# Shaping a nanobody against an archaeal DUF302 protein

The surface this nanobody covers is built mostly from β-strands, where phenylalanines and other nonpolar side chains lie among lysines and a glutamate, with polar loops alongside. It belongs to the target, a DUF302 domain-containing protein from Archaea.

Target sequence: MNQSKIFFKETNKSTDEIVKRIKELAKEFGFIVRYNTNMVEEYKTHNVDVRPDMKYRTIMLCIPQKAYNSVISNSKRASLIMPKQISIYKDKDTKKTIISHLMIGSDFLKEVLPDDEMVQKSIPASCKKVVELIKLI

Starting nanobody: EVQLVESGGGLVQPGGSLRLSCAASGYTVSDWRNGWYRQAPGKGREFVAAIISDGDTSYADSVKGRFTISRDNSKNTVYLQMNSLRAEDTAVYYCAAREEGYYSSPYWGQGTQVTVSS

Predicted structure:
Amino acid sequence: MNQSKIFFKETNKSTDEIVKRIKELAKEFGFIVRYNTNMVEEYKTHNVDVRPDMKYRTIMLCIPQKAYNSVISNSKRASLIMPKQISIYKDKDTKKTIISHLMIGSDFLKEVLPDDEMVQKSIPASCKKVVELIKLI
Amino acid sequence: EVQLVESGGGLVQPGGSLRLSCAASGYTVSDWRNGWYRQAPGKGREFVAAIISDGDTSYADSVKGRFTISRDNSKNTVYLQMNSLRAEDTAVYYCAAREEGYYSSPYWGQGTQVTVSS
């Protein structure tokens, strides 16, 4: 995939059901769940007056040994999005839950790390794997 | 080229019904996300209804139970059946479409006027 895009899927499942399902699927895909954040609670903790019906979760998926090896081989990769984030957000208008993922394409990676041909292929492949996981929810 | 052409608007009394049609070309309606939006004078465009590839539907709270979105894949057409119409349903209704799975700007029709007045 050359171009960066935001993949999304709509569902009637609740944000809690989706978080549970992602945790199950992550094991099958070889990911661990690094961060599982309720963004509504984070906002409230910082005194943001959150809309009563807001549902917003983020989950980061990681393969820790791969992430470590990648940064050690080229430290410039440390600024990339190495843990893969999934966003789970209830749409105000449709009331559907949206599951989304930013897919980083090779064109962006060629721009920021032109000499790292390996990362230009591996990050887009990782993003595709996350999208495959989301499609099974 | 993707094109959307709305029809079926008009003047109707409160409590009446209308069926809007959106004839689509340049894509297959069953493969995309199709929806209806409306804009009353002096207001922003608001979501009315949507139907996605698997046939699942969604509705704004203000129209739920009164409006039904549907499609006829053989005619490549999307419909909005509007029942129990109220004065506040008066608006220009727009058909909208975009590919599923990735965010992009939707394609829009030119709109059809619906006026609910006694």

All structures and binding effects here are computed; none comes from a laboratory measurement. Each step makes substitutions in the parent, the best design so far. Residues are numbered sequentially along each chain, without an antibody numbering scheme.

## Step 1: R33F

In the binder's CDR1, R33 forms a salt bridge with target E10. Substituting phenylalanine is predicted to impair binding severely. No reliable pose emerges, perhaps because the ring cannot replace a charge pair this parent relies on.

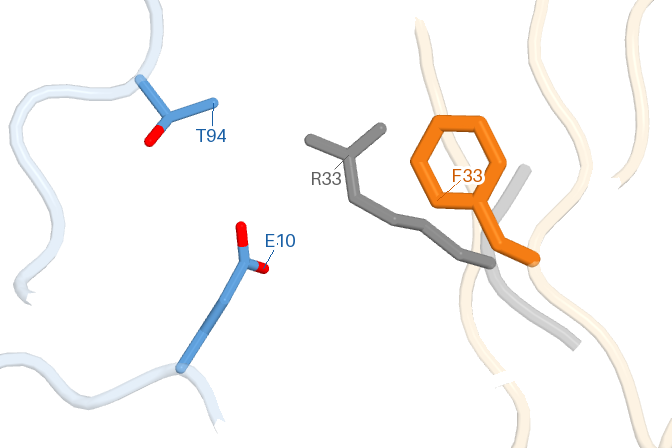
R33F, with the old side chain in gray, the new one in orange, and target E10 and T94 in blue. Throughout, dashed lines are the polar contacts of just the one model drawn; the description keeps to bonds found in a majority of the models.

## Step 2: Y103F

CDR3 residue Y103 rests against target I6 and F8 and shares a backbone hydrogen bond with I6. Phenylalanine leaves predicted binding essentially unchanged and is not adopted. Those contacts all survive, suggesting the hydroxyl is dispensable.

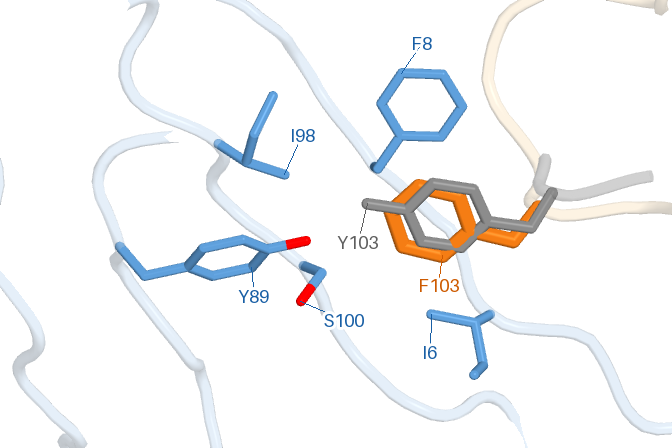
Y103F beside target I6, F8 and Y89.

## Step 3: Y102R

Its neighbor Y102, which lies against target K5, F7 and M103, becomes arginine. The variant underperforms badly in silico and has no dependable pose. A positive charge probably suits neither the lysine nor the nonpolar pair.

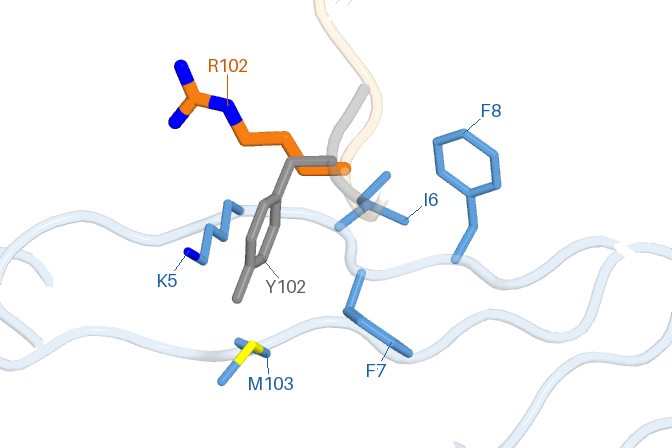
Y102R near target K5, F7 and M103.

## Step 4: Y102Q

Glutamine replaces the same tyrosine over target K5, F7 and M103. Predicted binding is again greatly impaired, with the pose unresolved. Since a neutral replacement also suffers, losing the aromatic ring is the likely common cause.

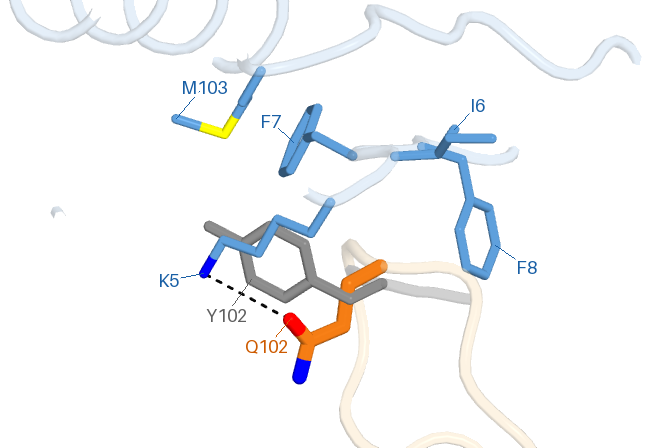
Y102Q near target K5, F7 and M103.

## Step 5: S58G

S58 in CDR2 sits against target T94. With glycine there, the design falls far below the parent in silico and cannot be placed reliably. The lost side chain or a looser backbone could be responsible.

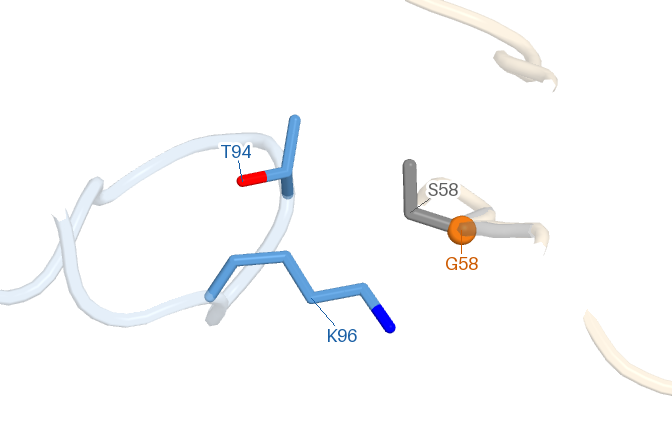
S58G laid onto the parent's pose, with target T94 and K96.

## Step 6: D56T and Y102W

Threonine replaces CDR2's D56, the salt-bridge partner of target K96, while tryptophan replaces Y102 over target K5, F7 and M103. Together they are predicted to impair binding. The pose is uncertain, and this step cannot separate their effects.

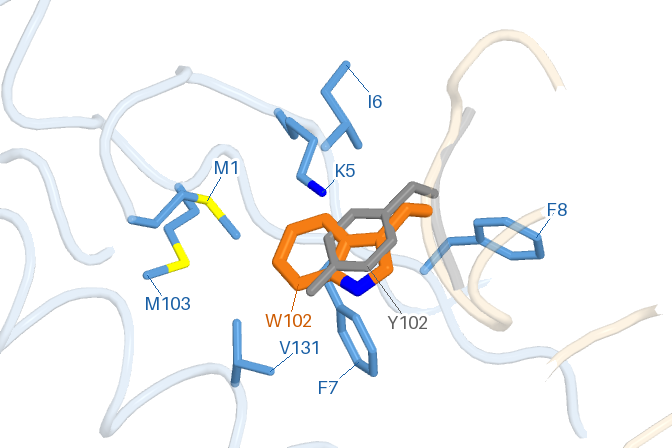
Y102W among target M1, K5, F7, M103 and V131.

## Step 7: E100Q and Y102W

The same tryptophan substitution now accompanies glutamine at E100, a CDR3 residue without a stable target contact. The result is a computational tie, so the parent stays. W102 keeps the tyrosine's partners and adds target M1 and I6, while Q100 grazes target E10. The two effects may be small, or may cancel.

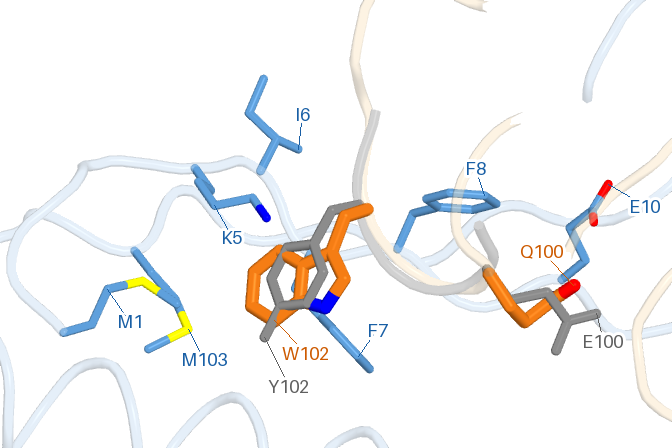
Y102W and E100Q with target M1, I6, F7 and E10.

## Step 8: S58D and Y103I

Aspartate replaces S58 next to target T94, and isoleucine replaces Y103 over target I6 and F8. This pair underperforms in silico, leaving no trustworthy pose. Either the added charge or the missing ring might explain it.

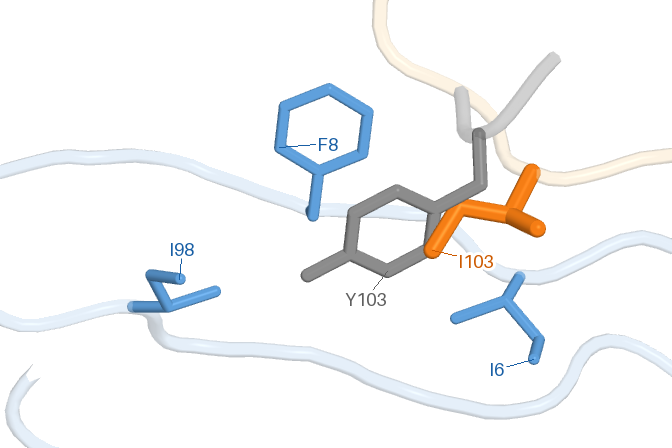
Y103I beside target I6, F8 and I98.

## Step 9: E99P and Y102W

E99, which has no lasting target contact, becomes proline in CDR3, and Y102, over target K5, F7 and M103, again becomes tryptophan. The combination is predicted to improve binding greatly and becomes the parent.

W102 adds target M1, I6 and the helix residue V131, although the binder's Y103 stops packing against I6. P99 makes no consistent contact. Proline restricts the backbone and may hold the loop so that the larger ring fits, but neither substitution is tested alone.

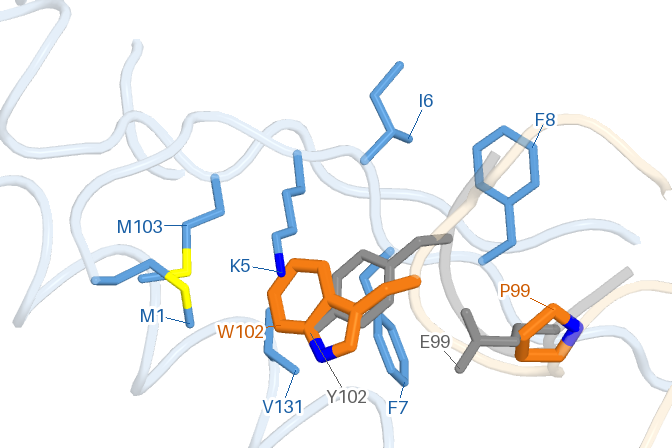
Y102W and E99P with target M1, F7, M103 and V131.

## Step 10: E100Q

In the new parent, E100 still has no regular target partner. Changing it alone to glutamine sharply impairs predicted binding. Q100 brushes target E10 and Y103 regains its packing on target I6, but W102 loses target V131 and D56 loses a hydrogen bond to target N12. The glutamate may help position the loop indirectly.

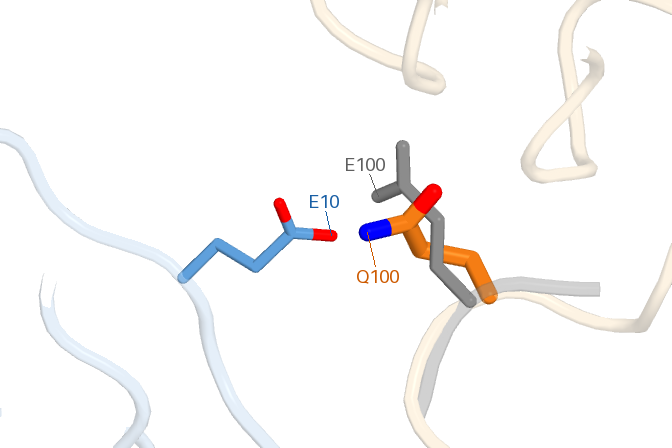
E100Q near target E10.

## Step 11: D56T

The binder's D56 now engages both N12 and K96 of the target. A threonine here underperforms by a wide margin in silico, with no settled pose. It cannot form a salt bridge, so the missing carboxylate is the likely cause.

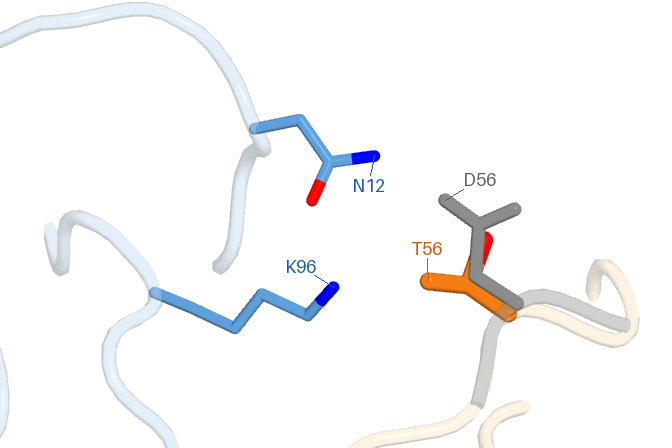
D56T beside target N12 and K96.

## Step 12: R98S

R98 in CDR3 only skims target E10. Shortening it to serine is predicted to impair binding. S98 has no steady partner, and W102 loses target V131 as Y103 returns to target I6. As in step 10, the loop may be sitting differently.

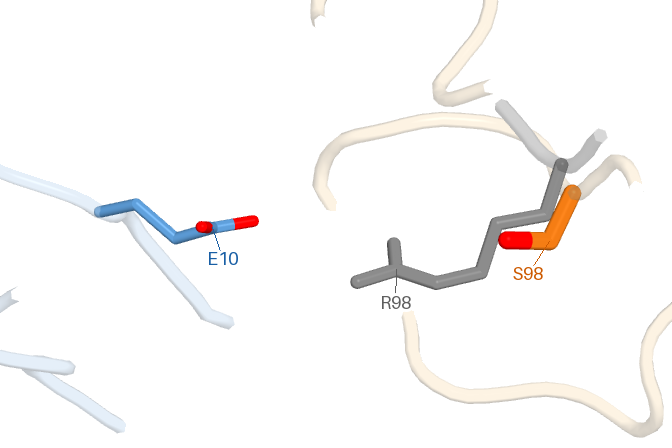
R98S near target E10.

## Step 13: R33P

Proline replaces R33, which leans on target E10 and pairs with its charge. The variant is far behind in silico, and its placement is unreliable. Proline removes the salt bridge and may also distort CDR1.

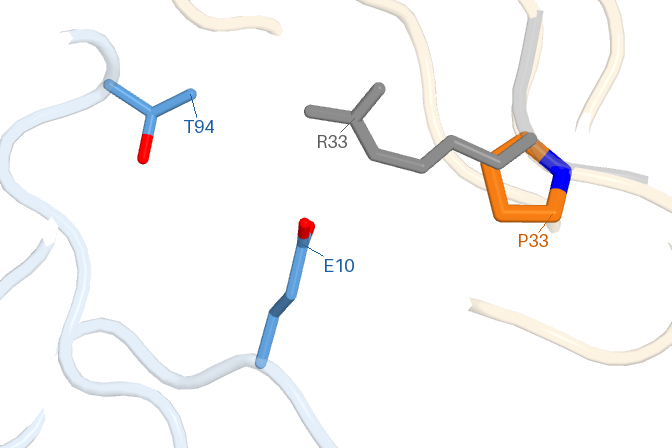
R33P laid onto the parent's pose, with target E10 and T94.

## Step 14: I52Y

I52 in CDR2 touches target E10. The tyrosine variant outperforms the parent in silico and is carried forward. Y52 keeps that contact, adds a hydrogen bond to E10 and reaches target K96. Its ring plausibly offers a broad surface for the lysine's hydrocarbon stem.

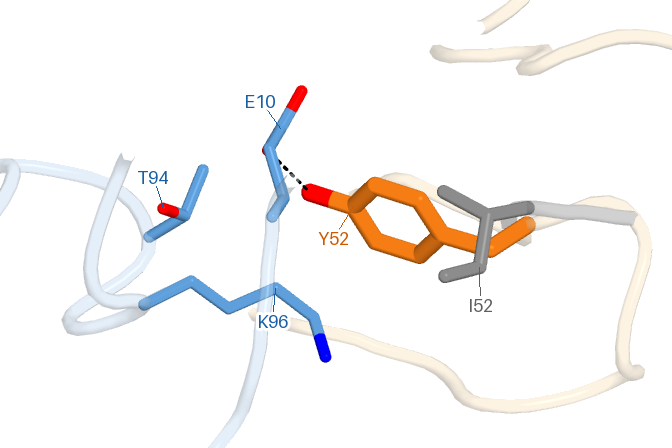
I52Y among target E10, T94 and K96.

## Step 15: S58R and R98L

Arginine replaces S58 beside target T94, and leucine replaces R98, which now forms a salt bridge with target E10. The pair impairs predicted binding.

R58 hydrogen-bonds to target N12 and the T94 backbone but brings positive charge close to target K96. L98 gives up the salt bridge and scarcely reaches target F8. Again W102 loses target V131 while Y103 regains target I6. Either substitution could outweigh the new hydrogen bonds.

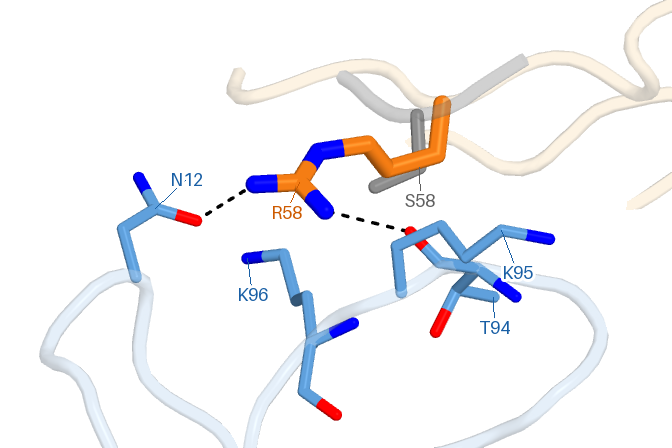
S58R with target N12, T94, K95 and K96.

## Step 16: R33T and Y52I

Threonine replaces R33 opposite target E10, while Y52, which contacts target E10 and K96, reverts to isoleucine. The design underperforms heavily in silico. T33 finds no stable contact, I52 only grazes the tyrosine's partners, and D56 loses its salt bridge to target K96. The whole patch appears to loosen.

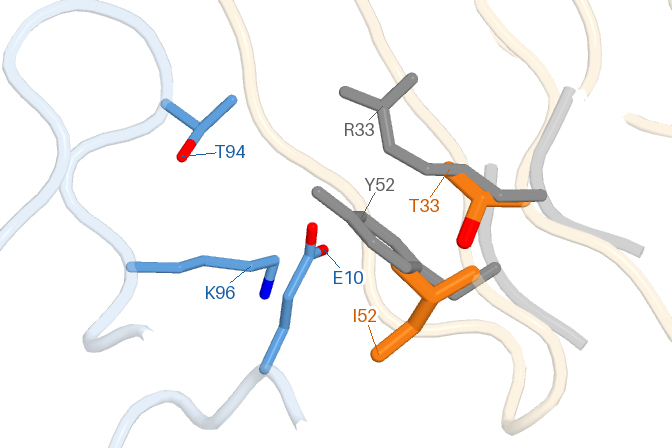
Y52I and R33T with target E10, T94 and K96.

## Step 17: R33T

Threonine again replaces R33, the salt-bridge partner of target E10, this time with Y52 retained. The substitution is predicted to improve binding and is kept. T33 touches E10 only lightly and Y52 lets go of it, so the contacts do not explain the gain.

Comparison with step 16 does isolate the value of Y52. Every unfavorable replacement of R33 had isoleucine at position 52, so the arginine may become dispensable once Y52 is present and R98 pairs with target E10.

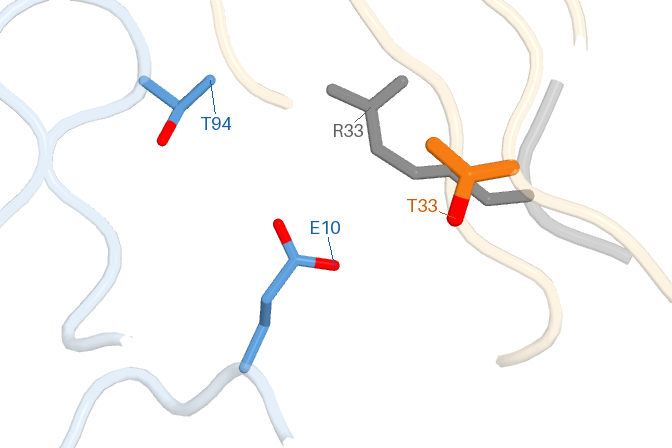
R33T near target E10 and T94.

## The design with R33T, I52Y, E99P and Y102W

The step 17 design is the best overall and far outperforms the starting nanobody in silico, with a confidently predicted interface.

Final sequence: EVQLVESGGGLVQPGGSLRLSCAASGYTVSDWTNGWYRQAPGKGREFVAAIYSDGDTSYADSVKGRFTISRDNSKNTVYLQMNSLRAEDTAVYYCAARPEGWYSSPYWGQGTQVTVSS

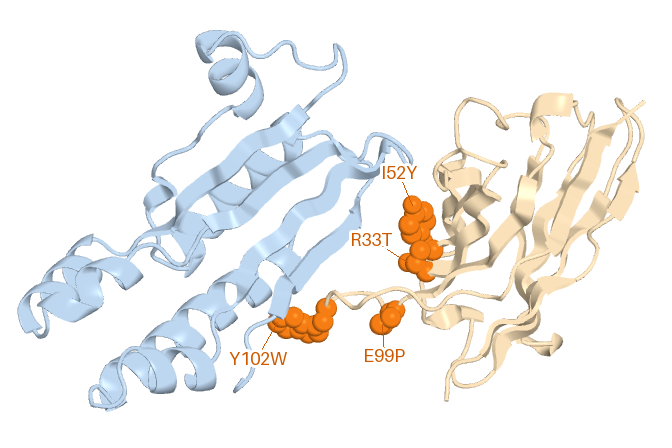
The final complex, with the target in pale blue, the binder in pale orange and the substituted side chains as orange spheres.

## What this target wants from a binder

The predictions favor a CDR3 that pairs with the target's strand, with backbone hydrogen bonds from G101 to target F8 and from Y103 to target I6. They favor an aromatic ring at 102, best as tryptophan reaching target V131 in the company of P99. Tyrosine and phenylalanine serve about equally at 103. R98 supplies a positive charge for target E10, and E100 is preferred over glutamine despite lacking a stable contact.

In CDR2, the models favor tyrosine at 52 against target K96, aspartate at 56 for target K96 and N12, and a small polar serine at 58 for target T94. The framework adds F47 against target D93 and T94, and D61 paired with target K95, though neither is varied.

The predictions argue against arginine or glutamine at 102, glycine at 58, and removing the charge at 56 or 98. At 33, phenylalanine and proline fare poorly where tried, and threonine is favored only alongside Y52.